Interviewer: How does a nanobody grip a patch of helices and loops that offers small nonpolar side chains and exposed backbone, with charged residues alongside? The target is a Cro/CI family transcriptional regulator from Comamonadaceae.

Target sequence: MKHAAFAKRASTEAGGPTALARALGKSPSEISQWISGRRPIPAACAASLEKLTSVTRQDLFPDQYTQIWPELAQPSTPGKEVGND

Starting nanobody: QVQLQESGGGLVQPGGSLRLSCAASGFTFSLHTMGWFRQAPGKEREFVAASSSRDGGTNYADSVKGRFTISTDNAKNTVYLQMNSLNSGDTAVYYCAARFGSDPFGRLEKDFFYWGQGTQVTVSS

Backbone model:
Amino acid sequence: MKHAAFAKRASTEAGGPTALARALGKSPSEISQWISGRRPIPAACAASLEKLTSVTRQDLFPDQYTQIWPELAQPSTPGKEVGND
Amino acid sequence: QVQLQESGGGLVQPGGSLRLSCAASGFTFSLHTMGWFRQAPGKEREFVAASSSRDGGTNYADSVKGRFTISTDNAKNTVYLQMNSLNSGDTAVYYCAARFGSDPFGRLEKDFFYWGQGTQVTVSS
């Protein structure tokens, strides 16, 4: 659900799913699967989406992003840190 | 749907100046790299200039450095090409192009997904 909405936003910003797919090195079919909700956006794509779009790694993985990307564990938003280990 | 519409082409004398404009719609302008390519008769289309709206980077072909300036107006979703000190080698159809993303070093025609129909620039004595 939430990945589908973020994929749609990213696709709209690019001008369409084909342009987004090309920028990510993915097929348009993969982008369509994200938009339809059939598959989540892979964590491996999240940094590229953040560079290209308004969608952030924290948007995609709000509970896990500091575990996946430890460099994001710096306190810029108090009390919102992911990864209470 | 994405649309790119060039304007400002025409006939100019050597040493003269022209300003090309390209109005864009259908995507988030600030997340794209806008560029200009040109194609002279009998030649392959070549890179002229690109401007990344996100990081402010610009890139120019060696043949136009110091003479051409690319700029953008994000409020109008428009990219410009100011062309000064024009010579006969600048005669071409000029195309506005857009690439999603802000790679400041990408000059490849194949990386630009959206294209205008082109505007003719003719430099004749």

Designer: Every structure and binding effect here comes from computation, not measurement. Numbering is sequential along each chain, without an antibody scheme.

In the binder's CDR3, Phe100 lies against the target's Ala14, Leu20, Ala23, Leu52 and Thr53, while Lys110, Phe113 and Tyr114 meet the stretch from Ala14 to Arg22. CDR1 contacts target Glu13 and Ala14, CDR2 reaches target Lys51, and framework Val2 rests on target Gly15. This design is our first template, meaning the best so far, from which each variant is made and against which it is judged.

Interviewer: After T28Y+F100W+K110W, how well does the nanobody bind?

Designer: Far less well, by prediction, with no reliable placement on the target. In the template, Thr28 shares a backbone hydrogen bond with target Glu13, and the Lys110 backbone bonds to target Arg22. Bulky rings at all three positions may crowd the interface.

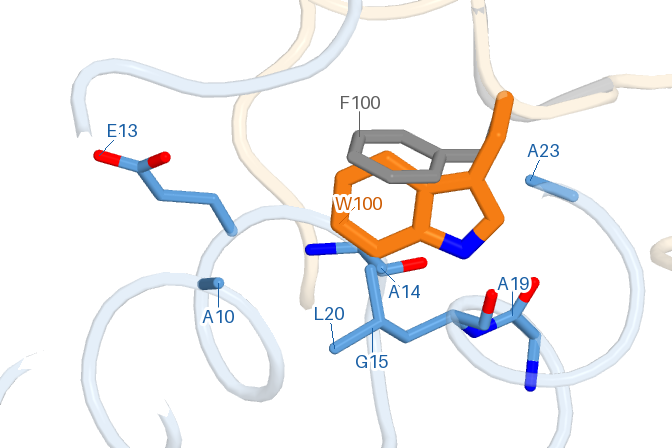
F100W overlaid on the template's pose, with the old side chain gray, the new one orange, and target residues including Ala14, Leu20 and Ala23 blue. Dashes in these pictures mark polar contacts in a single prediction; the discussion ignores those that don't recur across predictions.

Interviewer: Any binding penalty from G26A+R54G+G101Y?

Designer: Yes, a large predicted one, and the new contacts are uncertain. The binder loses Arg54, which hydrogen-bonds to the backbone of target Lys51. It also loses glycines in CDR1 and CDR3 that only graze the target but may permit useful loop shapes.

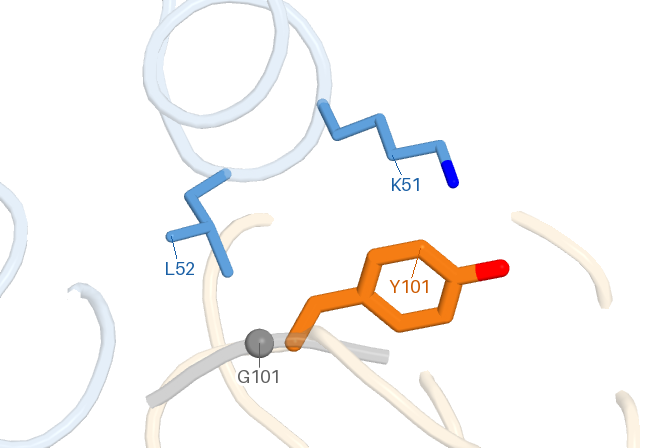
G101Y beside target Lys51 and Leu52.

Interviewer: Is binding enhanced by F27D+F100R+G101L?

Designer: No, it is predicted to fall sharply, leaving no dependable complex. Arginine brings charge to the largely nonpolar patch under binder Phe100, which is plausibly costly. Binder Phe27 and Gly101 make only faint contact, but their replacements could contribute.

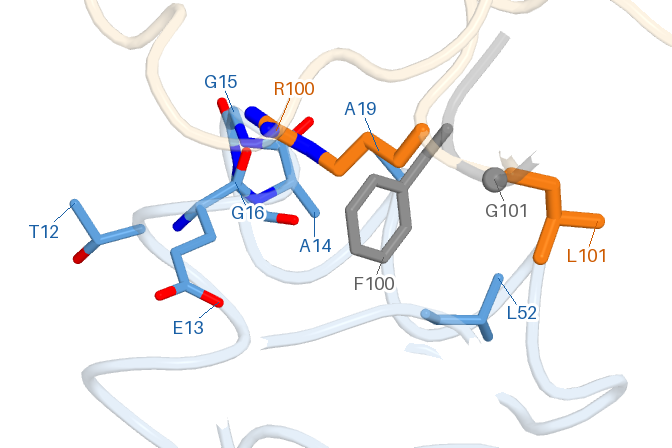
F100R and G101L near target Ala14, Ala19 and Leu52.

Interviewer: How does the binder fare with F27V+R54E+F113H?

Designer: Much worse in the model, which cannot settle on a pose. Binder Phe113 normally covers target Thr18, Ala19 and Arg22, and the more polar histidine may do that poorly. The charge reversal in CDR2 and the lost CDR1 ring are also suspects.

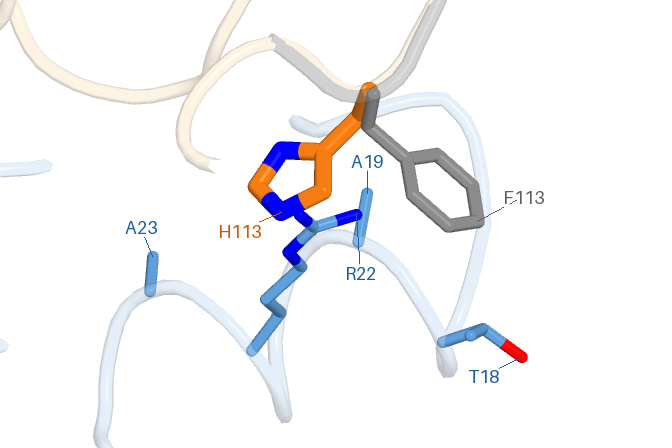
F113H with target Thr18, Ala19, Arg22 and Ala23.

Interviewer: Does G26P+T28V+L31I, all in CDR1, carry a penalty?

Designer: Yes, a heavy one is predicted, with the geometry unresolved. The template's Thr28 and Leu31 both lean on target Glu13. Proline restricts the backbone and might pull Thr28 out of hydrogen-bonding position, although the mutations cannot be separated.

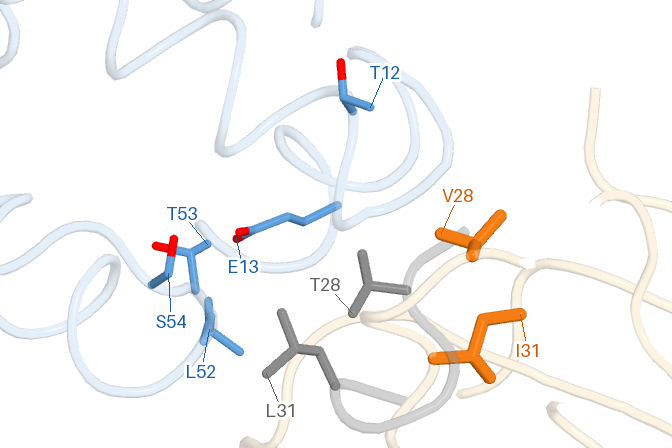
T28V and L31I near target Glu13, Leu52 and Thr53.

Interviewer: Does F27I+F100N+K110S enhance binding?

Designer: No, computed binding is greatly diminished, and no trustworthy pose emerges. Small, polar asparagine seems a poor substitute for binder Phe100 against the target's alanines and leucines. Serine could in principle keep the backbone bond to target Arg22, provided the loop holds its shape.

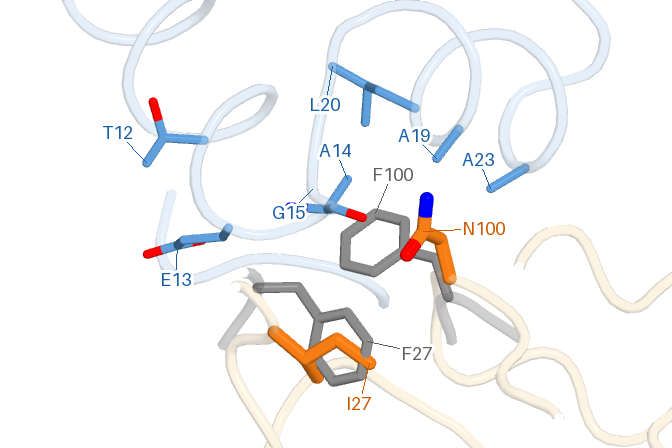
F100N and F27I near target Glu13, Ala14 and Leu20.

Interviewer: After L31V+F100L+F113V, how well does it bind?

Designer: About as well as before, by prediction, so the template stays. Binder Val31 still meets target Glu13. Leu100 keeps the target's Ala14, Leu20, Ala23 and Leu52 but gives up Thr53, while Val113 keeps the target's Ala19 and Arg22 but gives up Thr18. Smaller hydrocarbon side chains apparently preserve the essential packing.

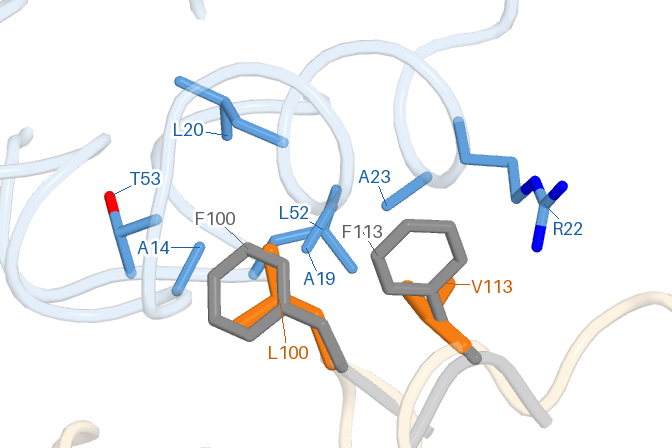
F100L and F113V with target Ala14, Ala19, Leu20, Arg22 and Leu52.

Interviewer: Any penalty from F27L+K110R+F113V?

Designer: Yes, a severe one in the model, with no clear docking. Val113 is tolerated in the previous combination, so suspicion falls on the other mutations. Binder Phe27 only brushes target Thr12 through Gly15, and Lys110 bonds through its backbone, so their side chains may matter for loop shape.

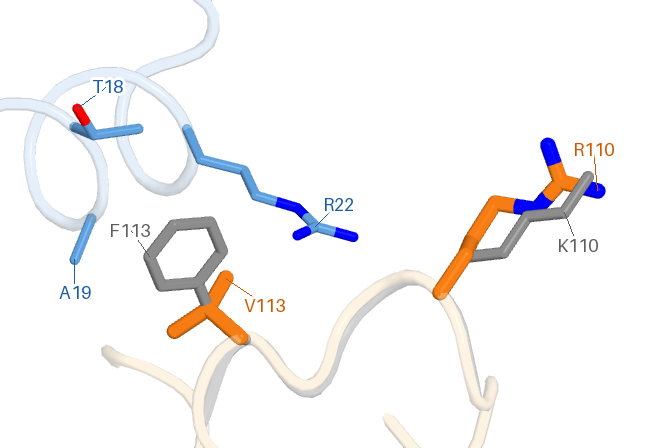
F113V and K110R beside target Thr18, Ala19 and Arg22.

Interviewer: Is binding improved by R54P+F112E+F113E?

Designer: No, it is expected to be far weaker, and the pose is uncertain. Glutamates near target Arg22 might look attractive, but they replace the binder's Phe113, which rests against it, and Phe112, which skims it. Charge may not repay the lost packing, and proline also removes the arginine that reaches target Lys51.

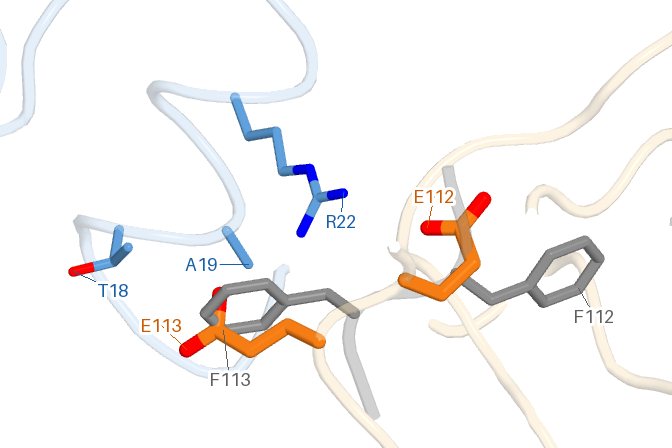
F113E and F112E beside target Thr18, Ala19 and Arg22.

Interviewer: How well does L31W+R54S+F100W bind?

Designer: Far less well, according to a prediction that yields no convincing complex. Tryptophans may be too large where binder Leu31 meets target Glu13 and binder Phe100 meets the nonpolar patch. Serine also lacks the reach of Arg54 in CDR2.

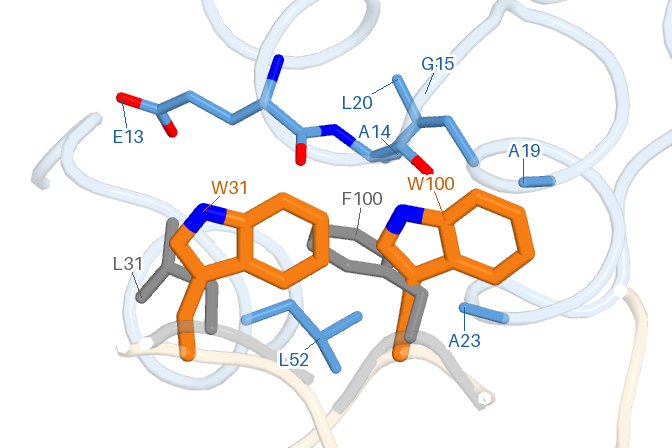
F100W and L31W near target Glu13, Ala14, Leu20 and Leu52.

Interviewer: Is there a cost to F100Q+G101M+Y114V?

Designer: Yes, a large computed cost, with no credible new contacts to read. Binder Tyr114 hydrogen-bonds to the backbone of target Ala14 and Gly15 and lies against Ala19. Valine has neither its hydroxyl nor its ring, and glutamine puts a polar group on the nonpolar patch. Either could hurt.

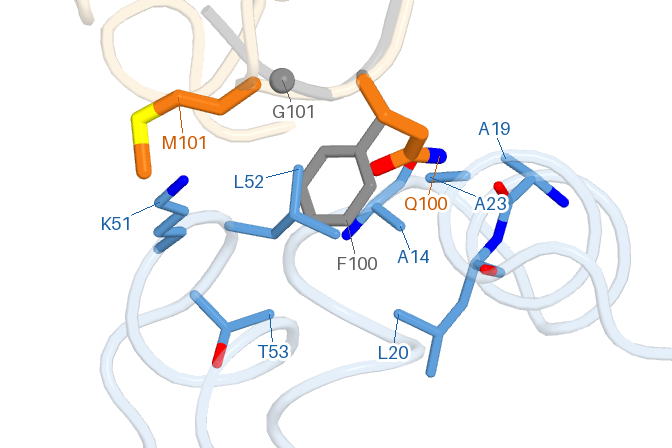
F100Q and G101M near target Ala14, Leu20, Lys51 and Leu52.

Interviewer: Is binding enhanced by T28N+R54N+D111L?

Designer: No, it drops steeply in the model, and the placement becomes doubtful. The asparagines replace binder residues that bond to the backbone of target Glu13 and Lys51. Binder Asp111 hardly contacts target Arg22, though leucine might forfeit a useful attraction between their charges.

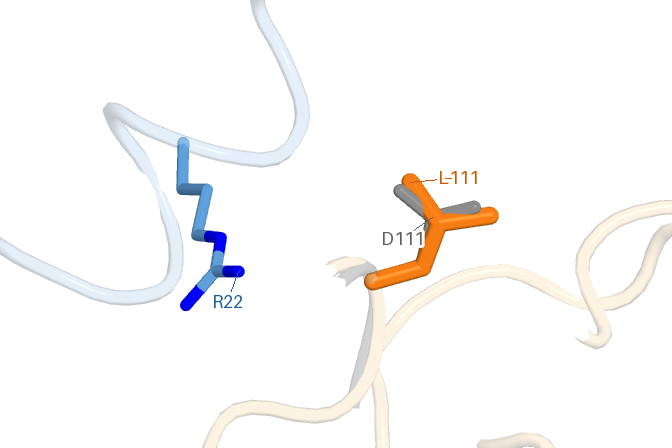
D111L beside target Arg22.

Interviewer: Where does L31V+F113H+Y114M leave binding?

Designer: Much weaker, by prediction, without a settled pose. Since Val31 is tolerated elsewhere, the CDR3 mutations are the likelier cause. Both original rings lie against target Ala19, and methionine cannot reproduce tyrosine's hydrogen bonding.

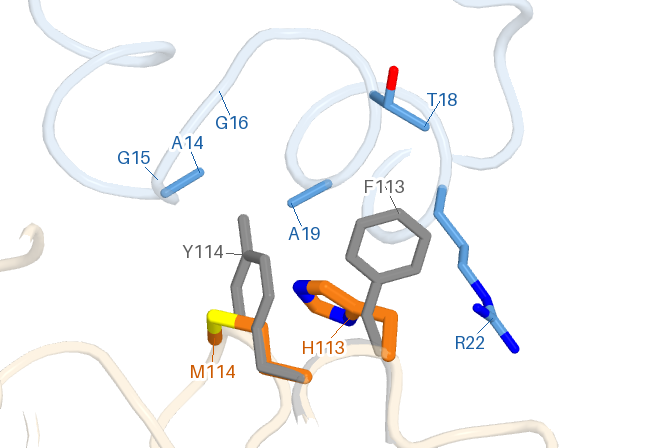
F113H and Y114M near target Ala14, Gly15, Ala19 and Arg22.

Interviewer: Any binding penalty from L31V+F100L+F112Y?

Designer: None; it is a large predicted bonus, and this variant becomes the template. Binder Val31 keeps target Glu13 and adds Thr53, which binder Leu100 releases while holding the rest of the nonpolar patch. Tyr112, like the phenylalanine it replaces, only skims target Arg22.

The earlier L31V+F100L+F113V merely breaks even, so keeping Phe113, gaining Tyr112 or both appear to make the difference. The contacts show no clear job for the new hydroxyl.

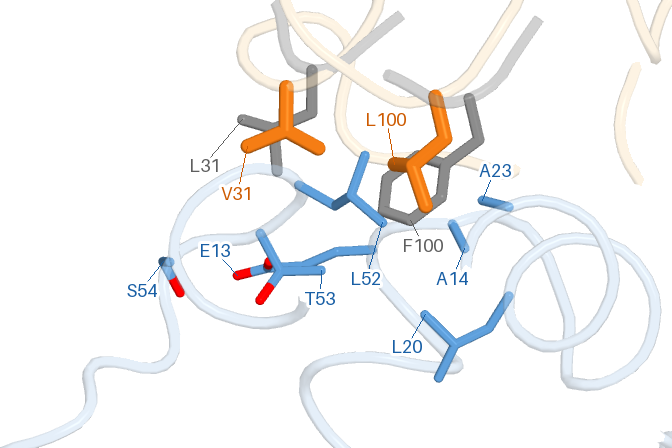
F100L and L31V with target Glu13, Ala14, Leu20, Leu52 and Thr53.

Interviewer: On that template, does F27L+V31A+L100I enhance binding?

Designer: No, predicted binding is greatly diminished, and the arrangement is unreliable. Alanine may be too short to reach target Glu13 and Thr53. Isoleucine branches closer to the backbone than binder Leu100 and may fit differently, while the loss of binder Phe27 further clouds the cause.

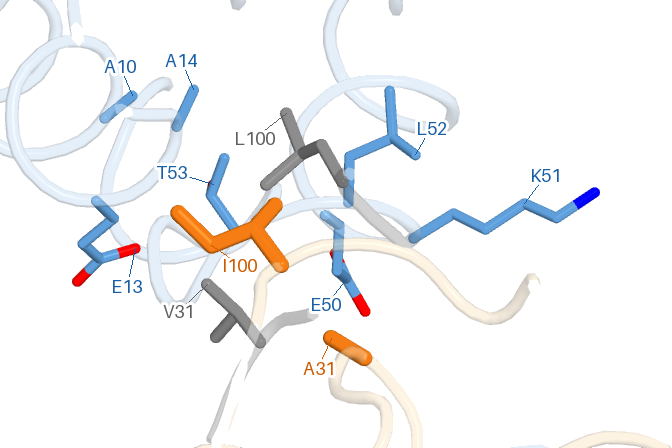
L100I and V31A near target Glu13, Ala14, Leu52 and Thr53.

Interviewer: After R54Q+L100I+Y114W, how well does it bind?

Designer: Far less well in the model, with no well-defined interface. The template's Tyr114 bonds to the backbone of target Ala14, and tryptophan is bulkier and lacks the hydroxyl. The other mutations could disturb the bond to target Lys51 and the packing around target Leu20.

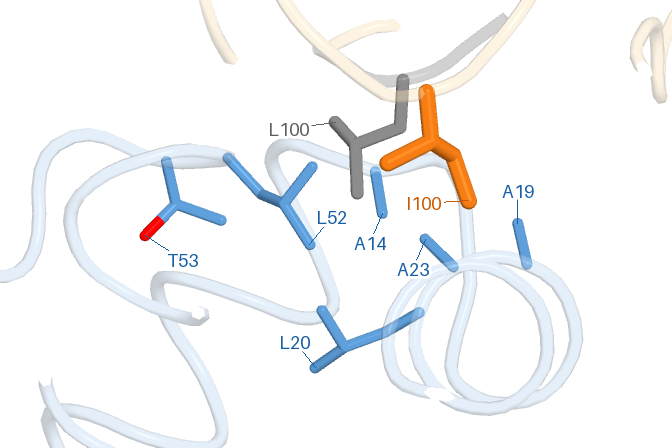
L100I among target Ala14, Leu20, Ala23 and Leu52.

Interviewer: Does D55T+G57A+F105S bring a penalty?

Designer: No, a clear predicted gain, and all three mutations join the template. Binder positions 55 and 57 in CDR2 and 105 in CDR3 have no persistent target contact before or after, so their contacts don't explain it. Nearby Arg54 now bonds to the backbone of target Thr53 instead of Lys51, which may reflect an adjusted loop.

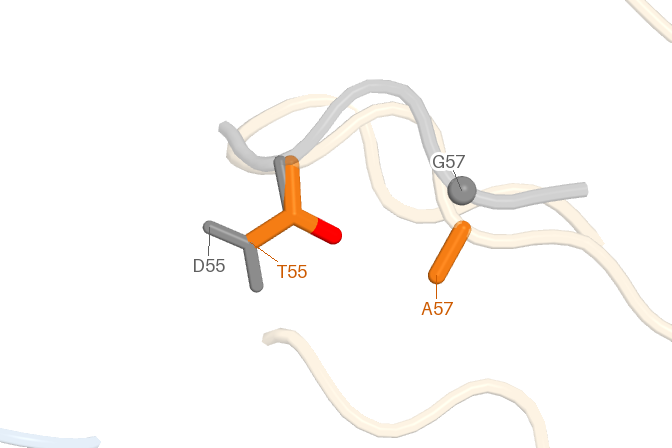
D55T and G57A, with no target residue close enough to draw.

Interviewer: Is binding strengthened by G26P+R54Q+F113W?

Designer: No, it is computed to be far weaker, with no secure pose. Glutamine may not reach the backbone of target Thr53, tryptophan may overfill the space over target Thr18, Ala19 and Arg22, and proline could distort CDR1.

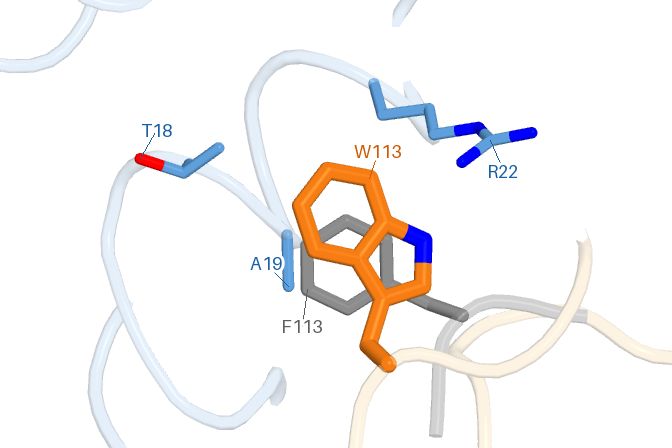
F113W beside target Thr18, Ala19 and Arg22.

Interviewer: How well does the nanobody bind with T55R+L108I+Y112F?

Designer: Less well, by prediction, so the template stands. Binder positions 55 and 108 make no lasting target contact either way, and position 112 loses its faint touch on target Arg22. That is consistent with a benefit from tyrosine there, but does not isolate one.

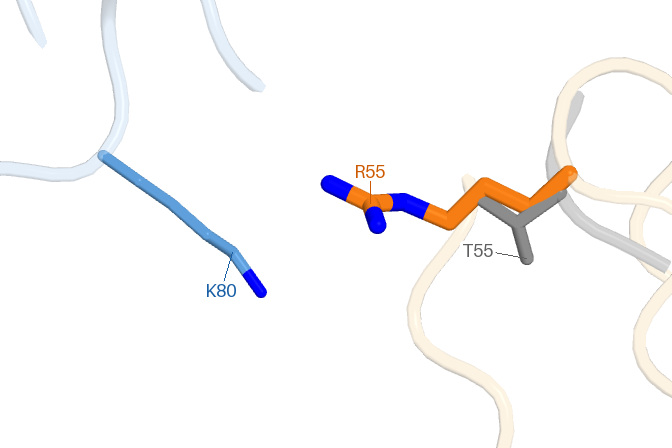
T55R with target Lys80.

Interviewer: Which design comes out best overall?

Designer: The one carrying L31V+D55T+G57A+F100L+F105S+F112Y. It is predicted to bind far better than the start, with a confidently modelled interface.

Final sequence: QVQLQESGGGLVQPGGSLRLSCAASGFTFSVHTMGWFRQAPGKEREFVAASSSRTGATNYADSVKGRFTISTDNAKNTVYLQMNSLNSGDTAVYYCAARLGSDPSGRLEKDYFYWGQGTQVTVSS

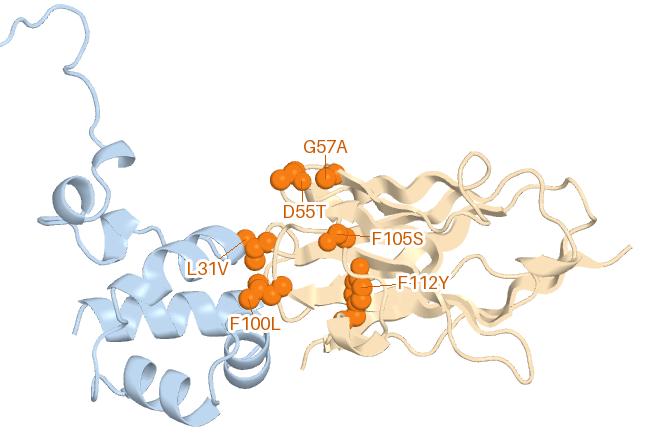
The whole final complex, with the target pale blue, the binder pale orange and side chains that differ from the start as orange spheres.

Interviewer: So what does this target want from a binder?

Designer: The predictions favor a medium-sized hydrophobic side chain at binder position 100, against target Ala14, Leu20, Ala23 and Leu52. Leucine serves in the best design, and phenylalanine also fits. They favor aromatic Phe113 over target Thr18, Ala19 and Arg22, and Tyr114 with a ring for target Ala19 and a hydrogen bond to the backbone of target Ala14.

Around these, the binder keeps hydrogen bonds from Thr28 to target Glu13, Arg54 to target Thr53 and Lys110 to target Arg22. Its Val2, Val31 and His32 rest on target Gly15, Thr53 and Ala14, respectively. Binder Tyr112, Thr55, Ala57 and Ser105 accompany the gains without an obvious contact role.

The predictions disfavor combinations that put polar, charged, oversized or beta-branched residues at binder position 100, put histidine, glutamate or tryptophan at 113, or replace Gly26, Phe27, Thr28, Arg54, Gly101, Lys110 or Tyr114. Because the mutations come in groups, those warnings are tentative for any single residue. Overall, the models favor snug nonpolar packing surrounded by hydrogen bonds that involve the backbone.